The target is pyruvate formate lyase activating enzyme from Desulfotruncus arcticus.

Target sequence: MLAQPVFSEALLDVAKQNGLDVALDTSGFGDGDLLQRLARKADHILYDLKAMQDEAHQAYTGVSNRLILSNLRQLAAAGLQRKVIIRLPLISGVNDGDGNISAVGQLMREFSLTAATLLPYHGLGLSKSRGIGREQEIFAPPSSERLEQIAQLLHGYGVTVRVRE

Starting minibinder sequence: GTLIVRDLPMGSGLRLTYRIFDRGRDKELVADVFYNPDETVTVETRANDPDLVLNSRFRDRVPTSELRLGPREIFKLPFPIDFN

Structure prediction before any mutation:
């Protein structure tokens, strides 16, 4: 989408012209003006928030969350908040703590975002350096009880929560 | 149907996920569209239902103006698209 803007915009135009319901699945890391143009053409924006603490986000993903949060603010300021579904890819002991979840809830309330999906992470962890002597990290999803607690906490901020296994 | 659009890593292309609910079943086709330098894309597809075409024999190389989007194929774009 963001690497080839002319192709991406034309693809979305053709998809809408052919009667497709269109969702953008994005981390929000990229040019904010282009993201807004694509978001106006789409029906839904699936927006990942992996960690609210910037240092944790950089450690986990390799990039800062500052641009991601700025682009999300700009989507809300442009009146596109109703298209946005926040996705929380949750890893036990990494980003499922109350501090992170409350920060998500506060931001969602500030931006008038009301829909979130919890994505329990399953399987082997991310390999950052294949074949050069680094070990794979094994990540586990939060328990069902923890997922219910997270949903309850976000509900207190006015957020409708779905869990997608 | 619904089309979900996601970037492939490092800006290398798009993942297009087409989903329909048809005759009581959820059907899905995934097309990975890799950008080439010469105004073409390389398309690789897979599907979870025989009603959606699964092309597993080779990677398809198509001009950007001929990329089709549909239940068994991606709809053809009506005009040449310049990557510049």

Every structure and binding outcome here is computed, not measured.

Problem: Does the binder's R6Y mutant bind the target better or worse than the starting design?

Solution: Worse; predicted binding drops. Tyrosine lies against target D25 as arginine does, but lacks the positive charge that probably suits this acidic neighbor. Binder L3 also loses contact with target L20, and binder Y35 and L67 with target F7. The edit is dropped.

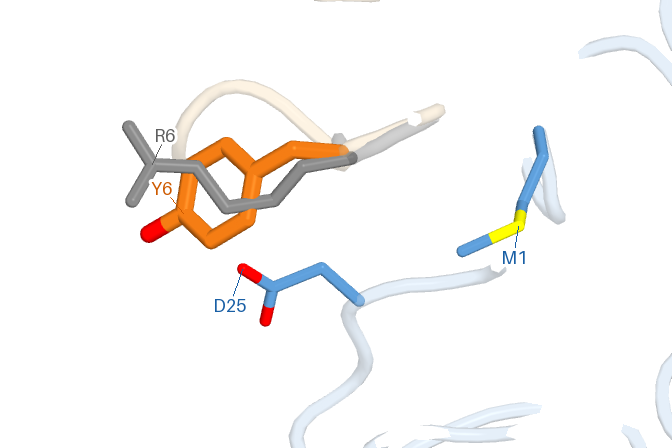
R6Y near target M1 and D25, with the old side chain gray, the new one orange and target residues blue. These views use one predicted model apiece and draw its polar contacts as dashes; the text counts only contacts that most of the models share.

Problem: Would V5H, D7M, L77M and F83Q together make a stronger or weaker binder?

Solution: Much weaker, by prediction. Binder H5 keeps the backbone hydrogen bonds to target A23 and D25, but M7 cannot reproduce aspartate's hydrogen bond to the target M1 backbone. Binder positions 77 and 83 both give up target F7, the pose shifts, and binder L14 and L16 lose hydrophobic contacts. Although other residues reach target F7, disturbed nonpolar packing is a plausible cause. None of the edits is kept.

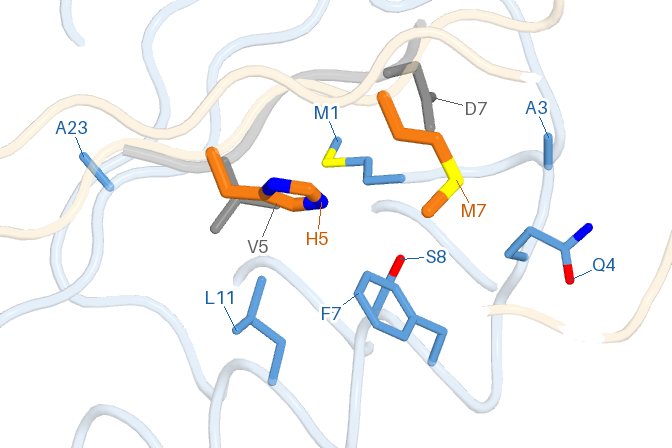
V5H and D7M, with target residues including M1, Q4, F7 and L11.

Problem: How do G1E, R6K, Y18L and L77P affect affinity?

Solution: Predicted affinity decreases. The first three edits preserve their respective contacts with target D21, D25 and L20. Binder P77, however, loses leucine's hold on target F7 and V14. Proline also fits poorly in most strands, making it the likeliest culprit, though it is not tested alone. The starting design stays.

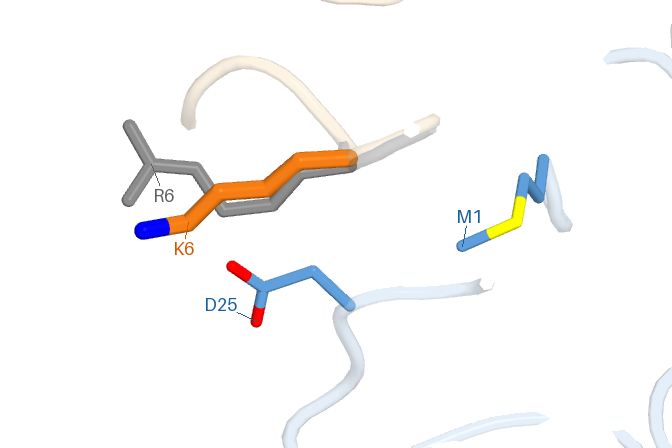
R6K beside target M1 and D25.

Problem: Would T2K, L3M, L14V and F83H be a gain or a loss for binding?

Solution: A large predicted loss. Binder K2 still meets target D21, and M3 reaches target L11 and A15 as well as L20. But in the shifted pose, the shorter binder V14 misses target F7, and H83 loses phenylalanine's contacts with target Q4 and F7. Those losses may outweigh what methionine adds. The set is discarded.

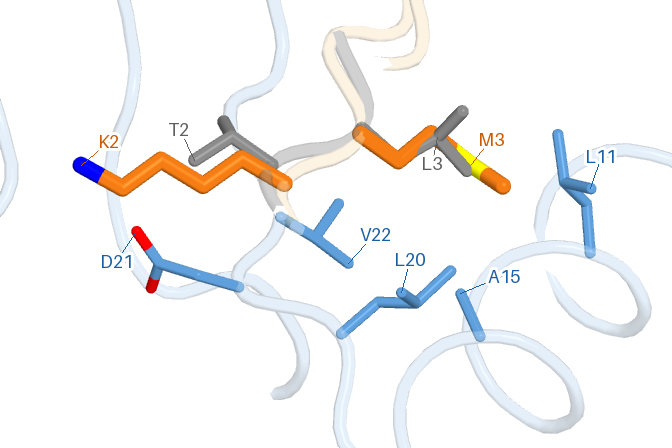
L3M and T2K near target L11, A15, L20 and D21.

Problem: Does a mutant with I4M, R6H, L16Y and F83H bind better or worse than the starting design?

Solution: Far worse, by prediction. Before the edits, binder I4 only grazes the target, while R6 meets target D25, L16 meets target L11, and F83 meets target Q4 and F7. The mutant cannot be placed reliably on the target, so there are no new contacts to explain the drop. It is not carried forward.

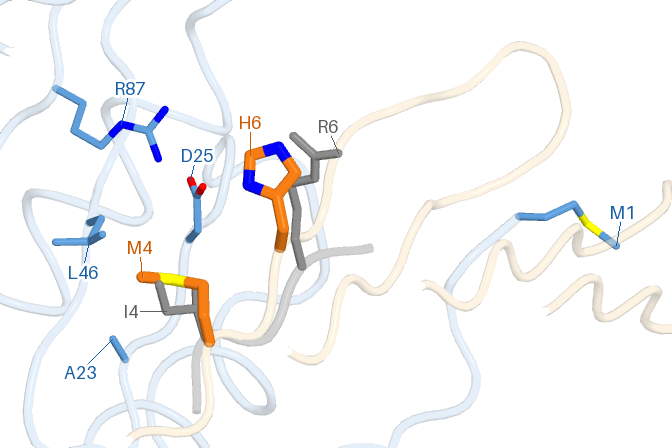
I4M and R6H, with target residues including A23, D25 and R87.

Problem: If T64L is made alone, is the result a stronger or weaker binder?

Solution: Stronger, in the model. Threonine contacts target F7, while leucine contacts both F7 and Q4, and its larger nonpolar side chain probably suits the aromatic ring better. The pose adjusts, bringing binder Y35 against target A3 and binder L69 against target F7 and A10, although binder L3 leaves target L20. The T64L mutant becomes the best design so far.

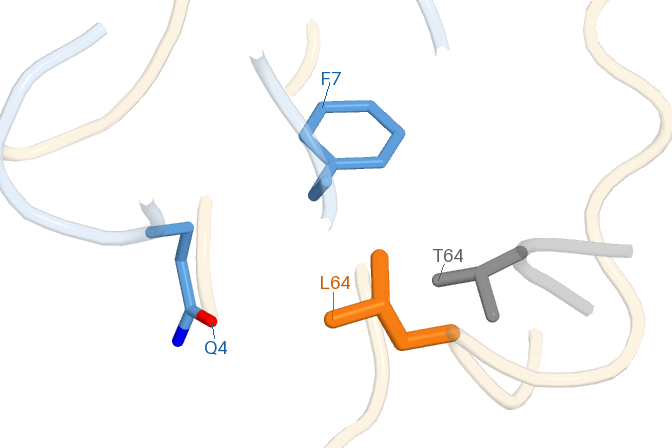
T64L beside target Q4 and F7.

Problem: What does L64Y do to the affinity of this design?

Solution: Computed affinity decreases. Where leucine rests against target Q4 and F7, tyrosine only brushes Q4. The contacts just gained by binder Y35 and L69 disappear, though binder F75 finds target L20. A rigid ring with a polar tip seems to fit here less well than leucine. Binder L64 stays.

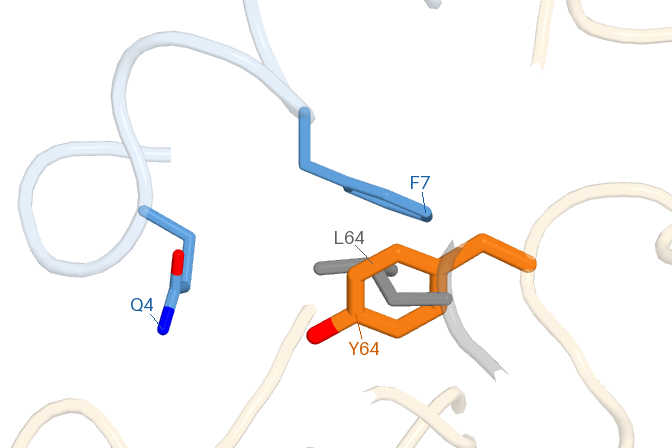
L64Y with target Q4 and F7.

Problem: Would R6L, L64A, L69T and I74F amount to a gain or a loss?

Solution: A large loss in predicted binding. In the best design so far, binder R6 forms a salt bridge with target D25, binder L64 and L69 together cover target Q4, F7, A10, L11 and V14, and binder I74 skims target L11. Removing the charge and shrinking both leucines could weaken separate parts of the interface, but the mutant has no dependable pose to confirm this. The edits are dropped.

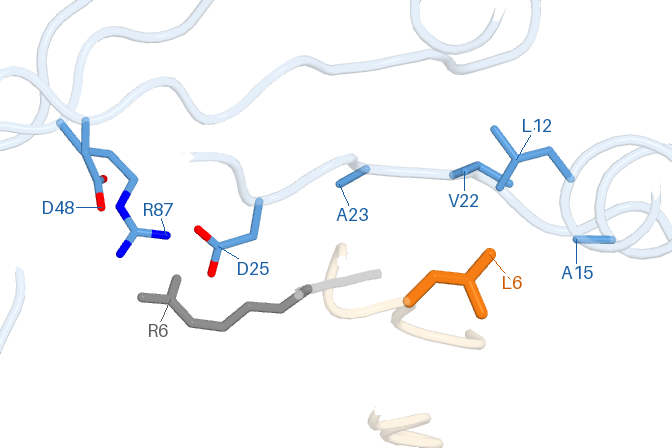
R6L laid onto the earlier design's pose, with target residues including A23, D25 and R87.

Problem: Is binding better or worse with T2G, L3G, Y35E and L64F?

Solution: Far worse; predicted binding falls steeply. No trustworthy pose emerges, so only the old contacts offer clues. Binder T2 has little contact, but L3 makes backbone hydrogen bonds to target D21 and A23, and consecutive glycines may loosen that strand. Y35E puts a charge where a ring meets target A3, Q4 and F7, while L64F changes another partner of that F7. The T64L design stands.

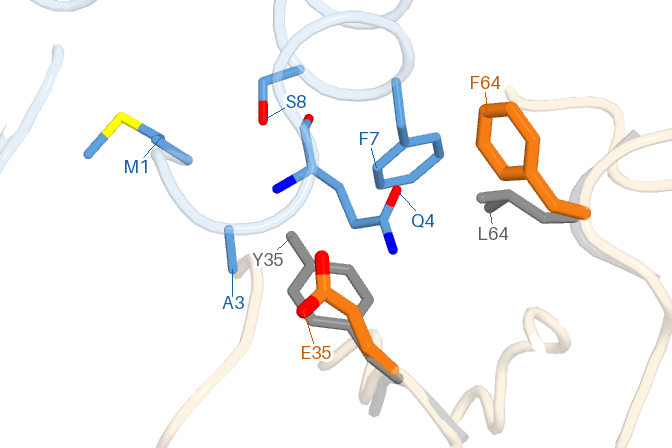
Y35E and L64F laid onto the earlier design's pose, near target A3, Q4 and F7.

Problem: Would you call the mutant with R6Y, D7I, L14I and L69I a stronger or weaker binder?

Solution: Much weaker, as modelled. The binder's first strand slips along the target: I7 takes over the backbone bonds to target A23 and D25, and binder V5 moves to target D21. The salt bridge to target D25 and the hydrogen bond to target M1 vanish. Binder I14 and I69 still meet the target helix, so the slipped pairing is a plausible cause, though no edit is isolated. None is kept.

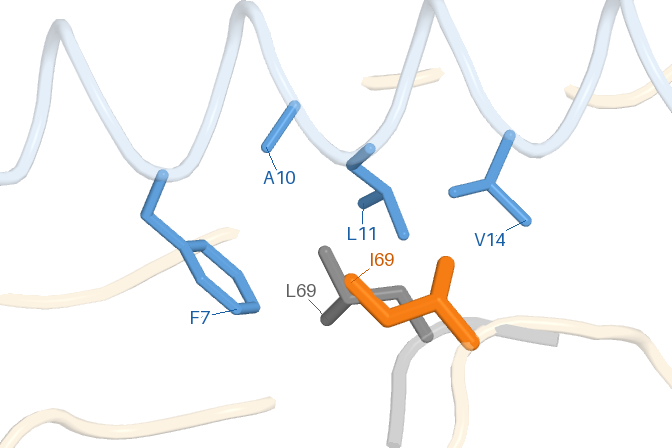
L69I near target F7, A10, L11 and V14.

Problem: What is the effect of D82N on affinity?

Solution: There is no discernible effect on predicted affinity. Neither aspartate nor asparagine at this binder loop position makes lasting contact with the target, which may be why removing the charge matters so little. The T64L design continues unchanged.

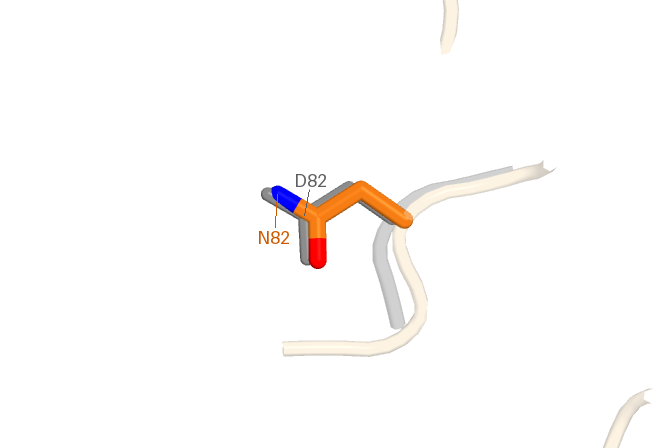
D82N, with no target residue close enough to be drawn.

Problem: Would R61G be a gain or a loss for binding?

Solution: A large computed loss. Neither residue at this binder loop position steadily touches the target, so direct contacts do not explain it. The pose moves, separating binder V33 and L64 from target F7 while bringing binder L3 and V5 to target L11. Glycine may loosen a loop that positions the binding surface. Binder R61 is retained.

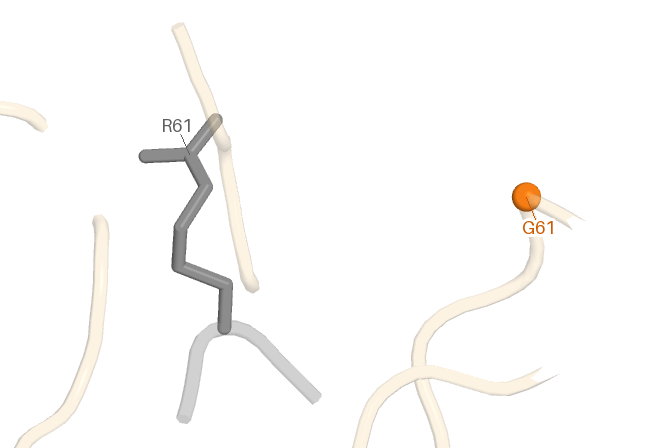
R61G, with the old binder laid onto the new pose and no target residue near enough to draw.

Problem: Does a mutant with T2A, V5I, Y35W and L69S bind better or worse than the best design so far?

Solution: Worse; expected binding drops. Binder A2 settles against target D21, and I5 adds contacts with target L11, L12 and L24. However, binder W35 loses target A3, and the small, polar S69 gives up leucine's contacts with target F7, A10, L11 and V14. Losing that helix packing may outweigh the additions. The edits are set aside.

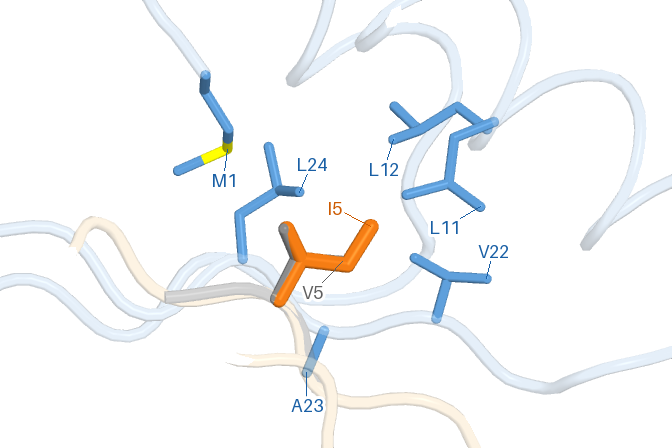
V5I among target residues including M1, L11, L12 and L24.

Problem: Do Y35F, P63L, S65L and D82N make a stronger or weaker binder?

Solution: Stronger, by prediction. Binder F35 keeps tyrosine's contacts with target A3, Q4 and F7. The other three positions previously have no steady contact; now L63 rests on target F7, L65 grazes it, and N82 makes a backbone hydrogen bond to target Q4. The pose shifts, bringing binder L3, I4 and V5 against target L11, A23 and L12, respectively, while some contacts with target M1 go.

Added nonpolar surface and removal of a strand proline may both help. D82N alone is neutral, so any benefit from it would depend on the other edits. All four are carried forward with T64L as the best design so far.

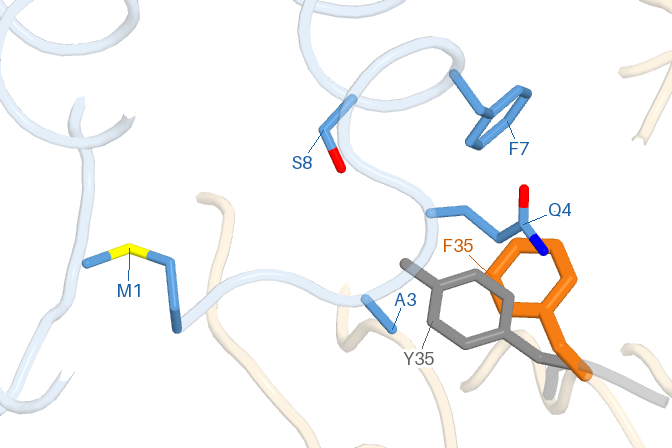
Y35F, with target residues including A3, Q4 and F7.

Problem: How does affinity respond to G1A, V5Y, D7E and F75M?

Solution: Predicted affinity stays about the same. Binder A1 and Y5 preserve the backbone pairing. Tyrosine keeps valine's contact with target L12, reaches target L11, L24 and L38, and hydrogen bonds to target S8. Meanwhile, binder E7 keeps the bond to target L2 but not A3, and M75 trades target L11 for A15. With some packing lost elsewhere, gains and losses may cancel. The edits are not adopted.

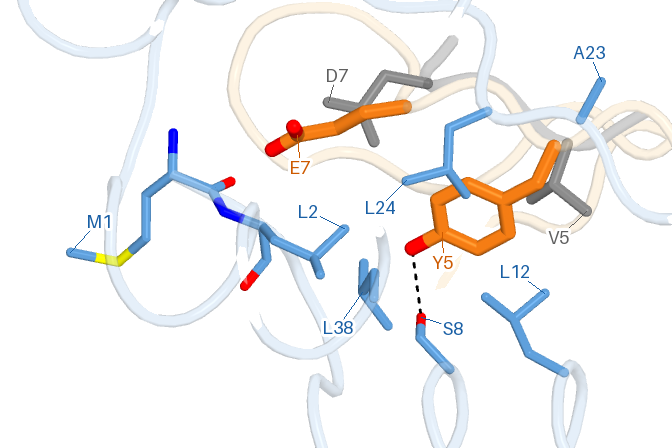
V5Y and D7E, with target residues including L2, S8, L12, L24 and L38.

Problem: Would L3I, F75T, F79Y and I81A be a gain or a loss?

Solution: A loss in modelled binding. Binder I3 meets target L20 and V22 instead of L11, and Y79 exchanges target V6 and A10 for L11 and V14. Binder T75 forfeits phenylalanine's contacts with target L11, V14 and N18, while A81 keeps target F7 but loses Q4. The smaller side chains at 75 and 81 probably cover the helix less well, though the edits cannot be separated. None is kept.

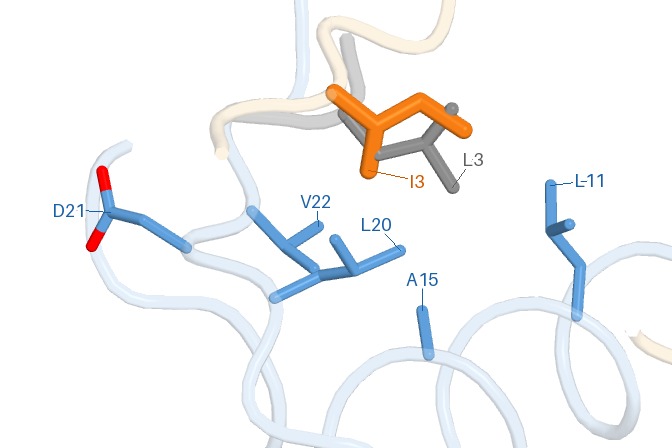
L3I near target L11, A15, L20, D21 and V22.

The best design overall carries Y35F, P63L, T64L, S65L and D82N. It is predicted to bind far better than the start, with a confidently modelled interface.

Final sequence: GTLIVRDLPMGSGLRLTYRIFDRGRDKELVADVFFNPDETVTVETRANDPDLVLNSRFRDRVLLLELRLGPREIFKLPFPINFN

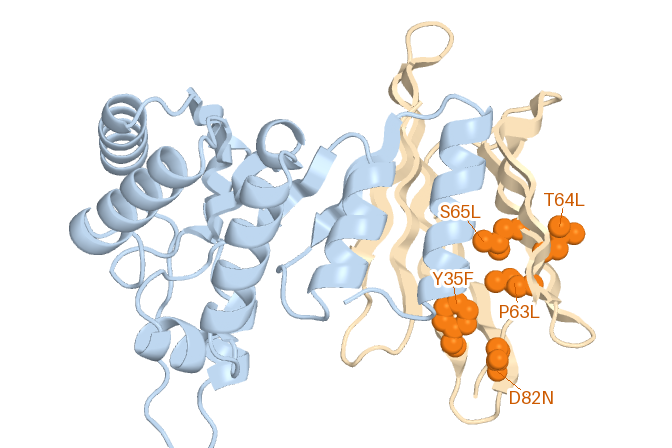
The final complex, with the target pale blue, the binder pale orange and side chains that differ from the start as orange spheres.

The predictions favor a binder that pairs with the target's strand and covers the neighboring helix with nonpolar side chains. Binder G1, L3 and V5 supply backbone hydrogen bonds to target D21, A23 and D25. Beside them, the favored residues are a positive R6 for target D25 and a hydrogen bond acceptor, D7, for the backbone of target L2 and A3.

On the helix, target F7 is the hub, surrounded by the aliphatic and aromatic binder residues L14, F35, L63, L77, F79 and I81. Binder L3, L16, F75 and L77 cover target L11, with the last two also reaching V14. Leucine is favored over threonine or tyrosine at binder position 64, although it is no longer a main contact in the final pose.

The predictions argue against glycine at binder position 61 and tyrosine at position 6. Less certainly, because these edits come in groups, they disfavor glycine or proline in the contacting strands and small or polar replacements for residues covering the helix. Extra contacts at one position do not ensure better predicted binding when others are lost.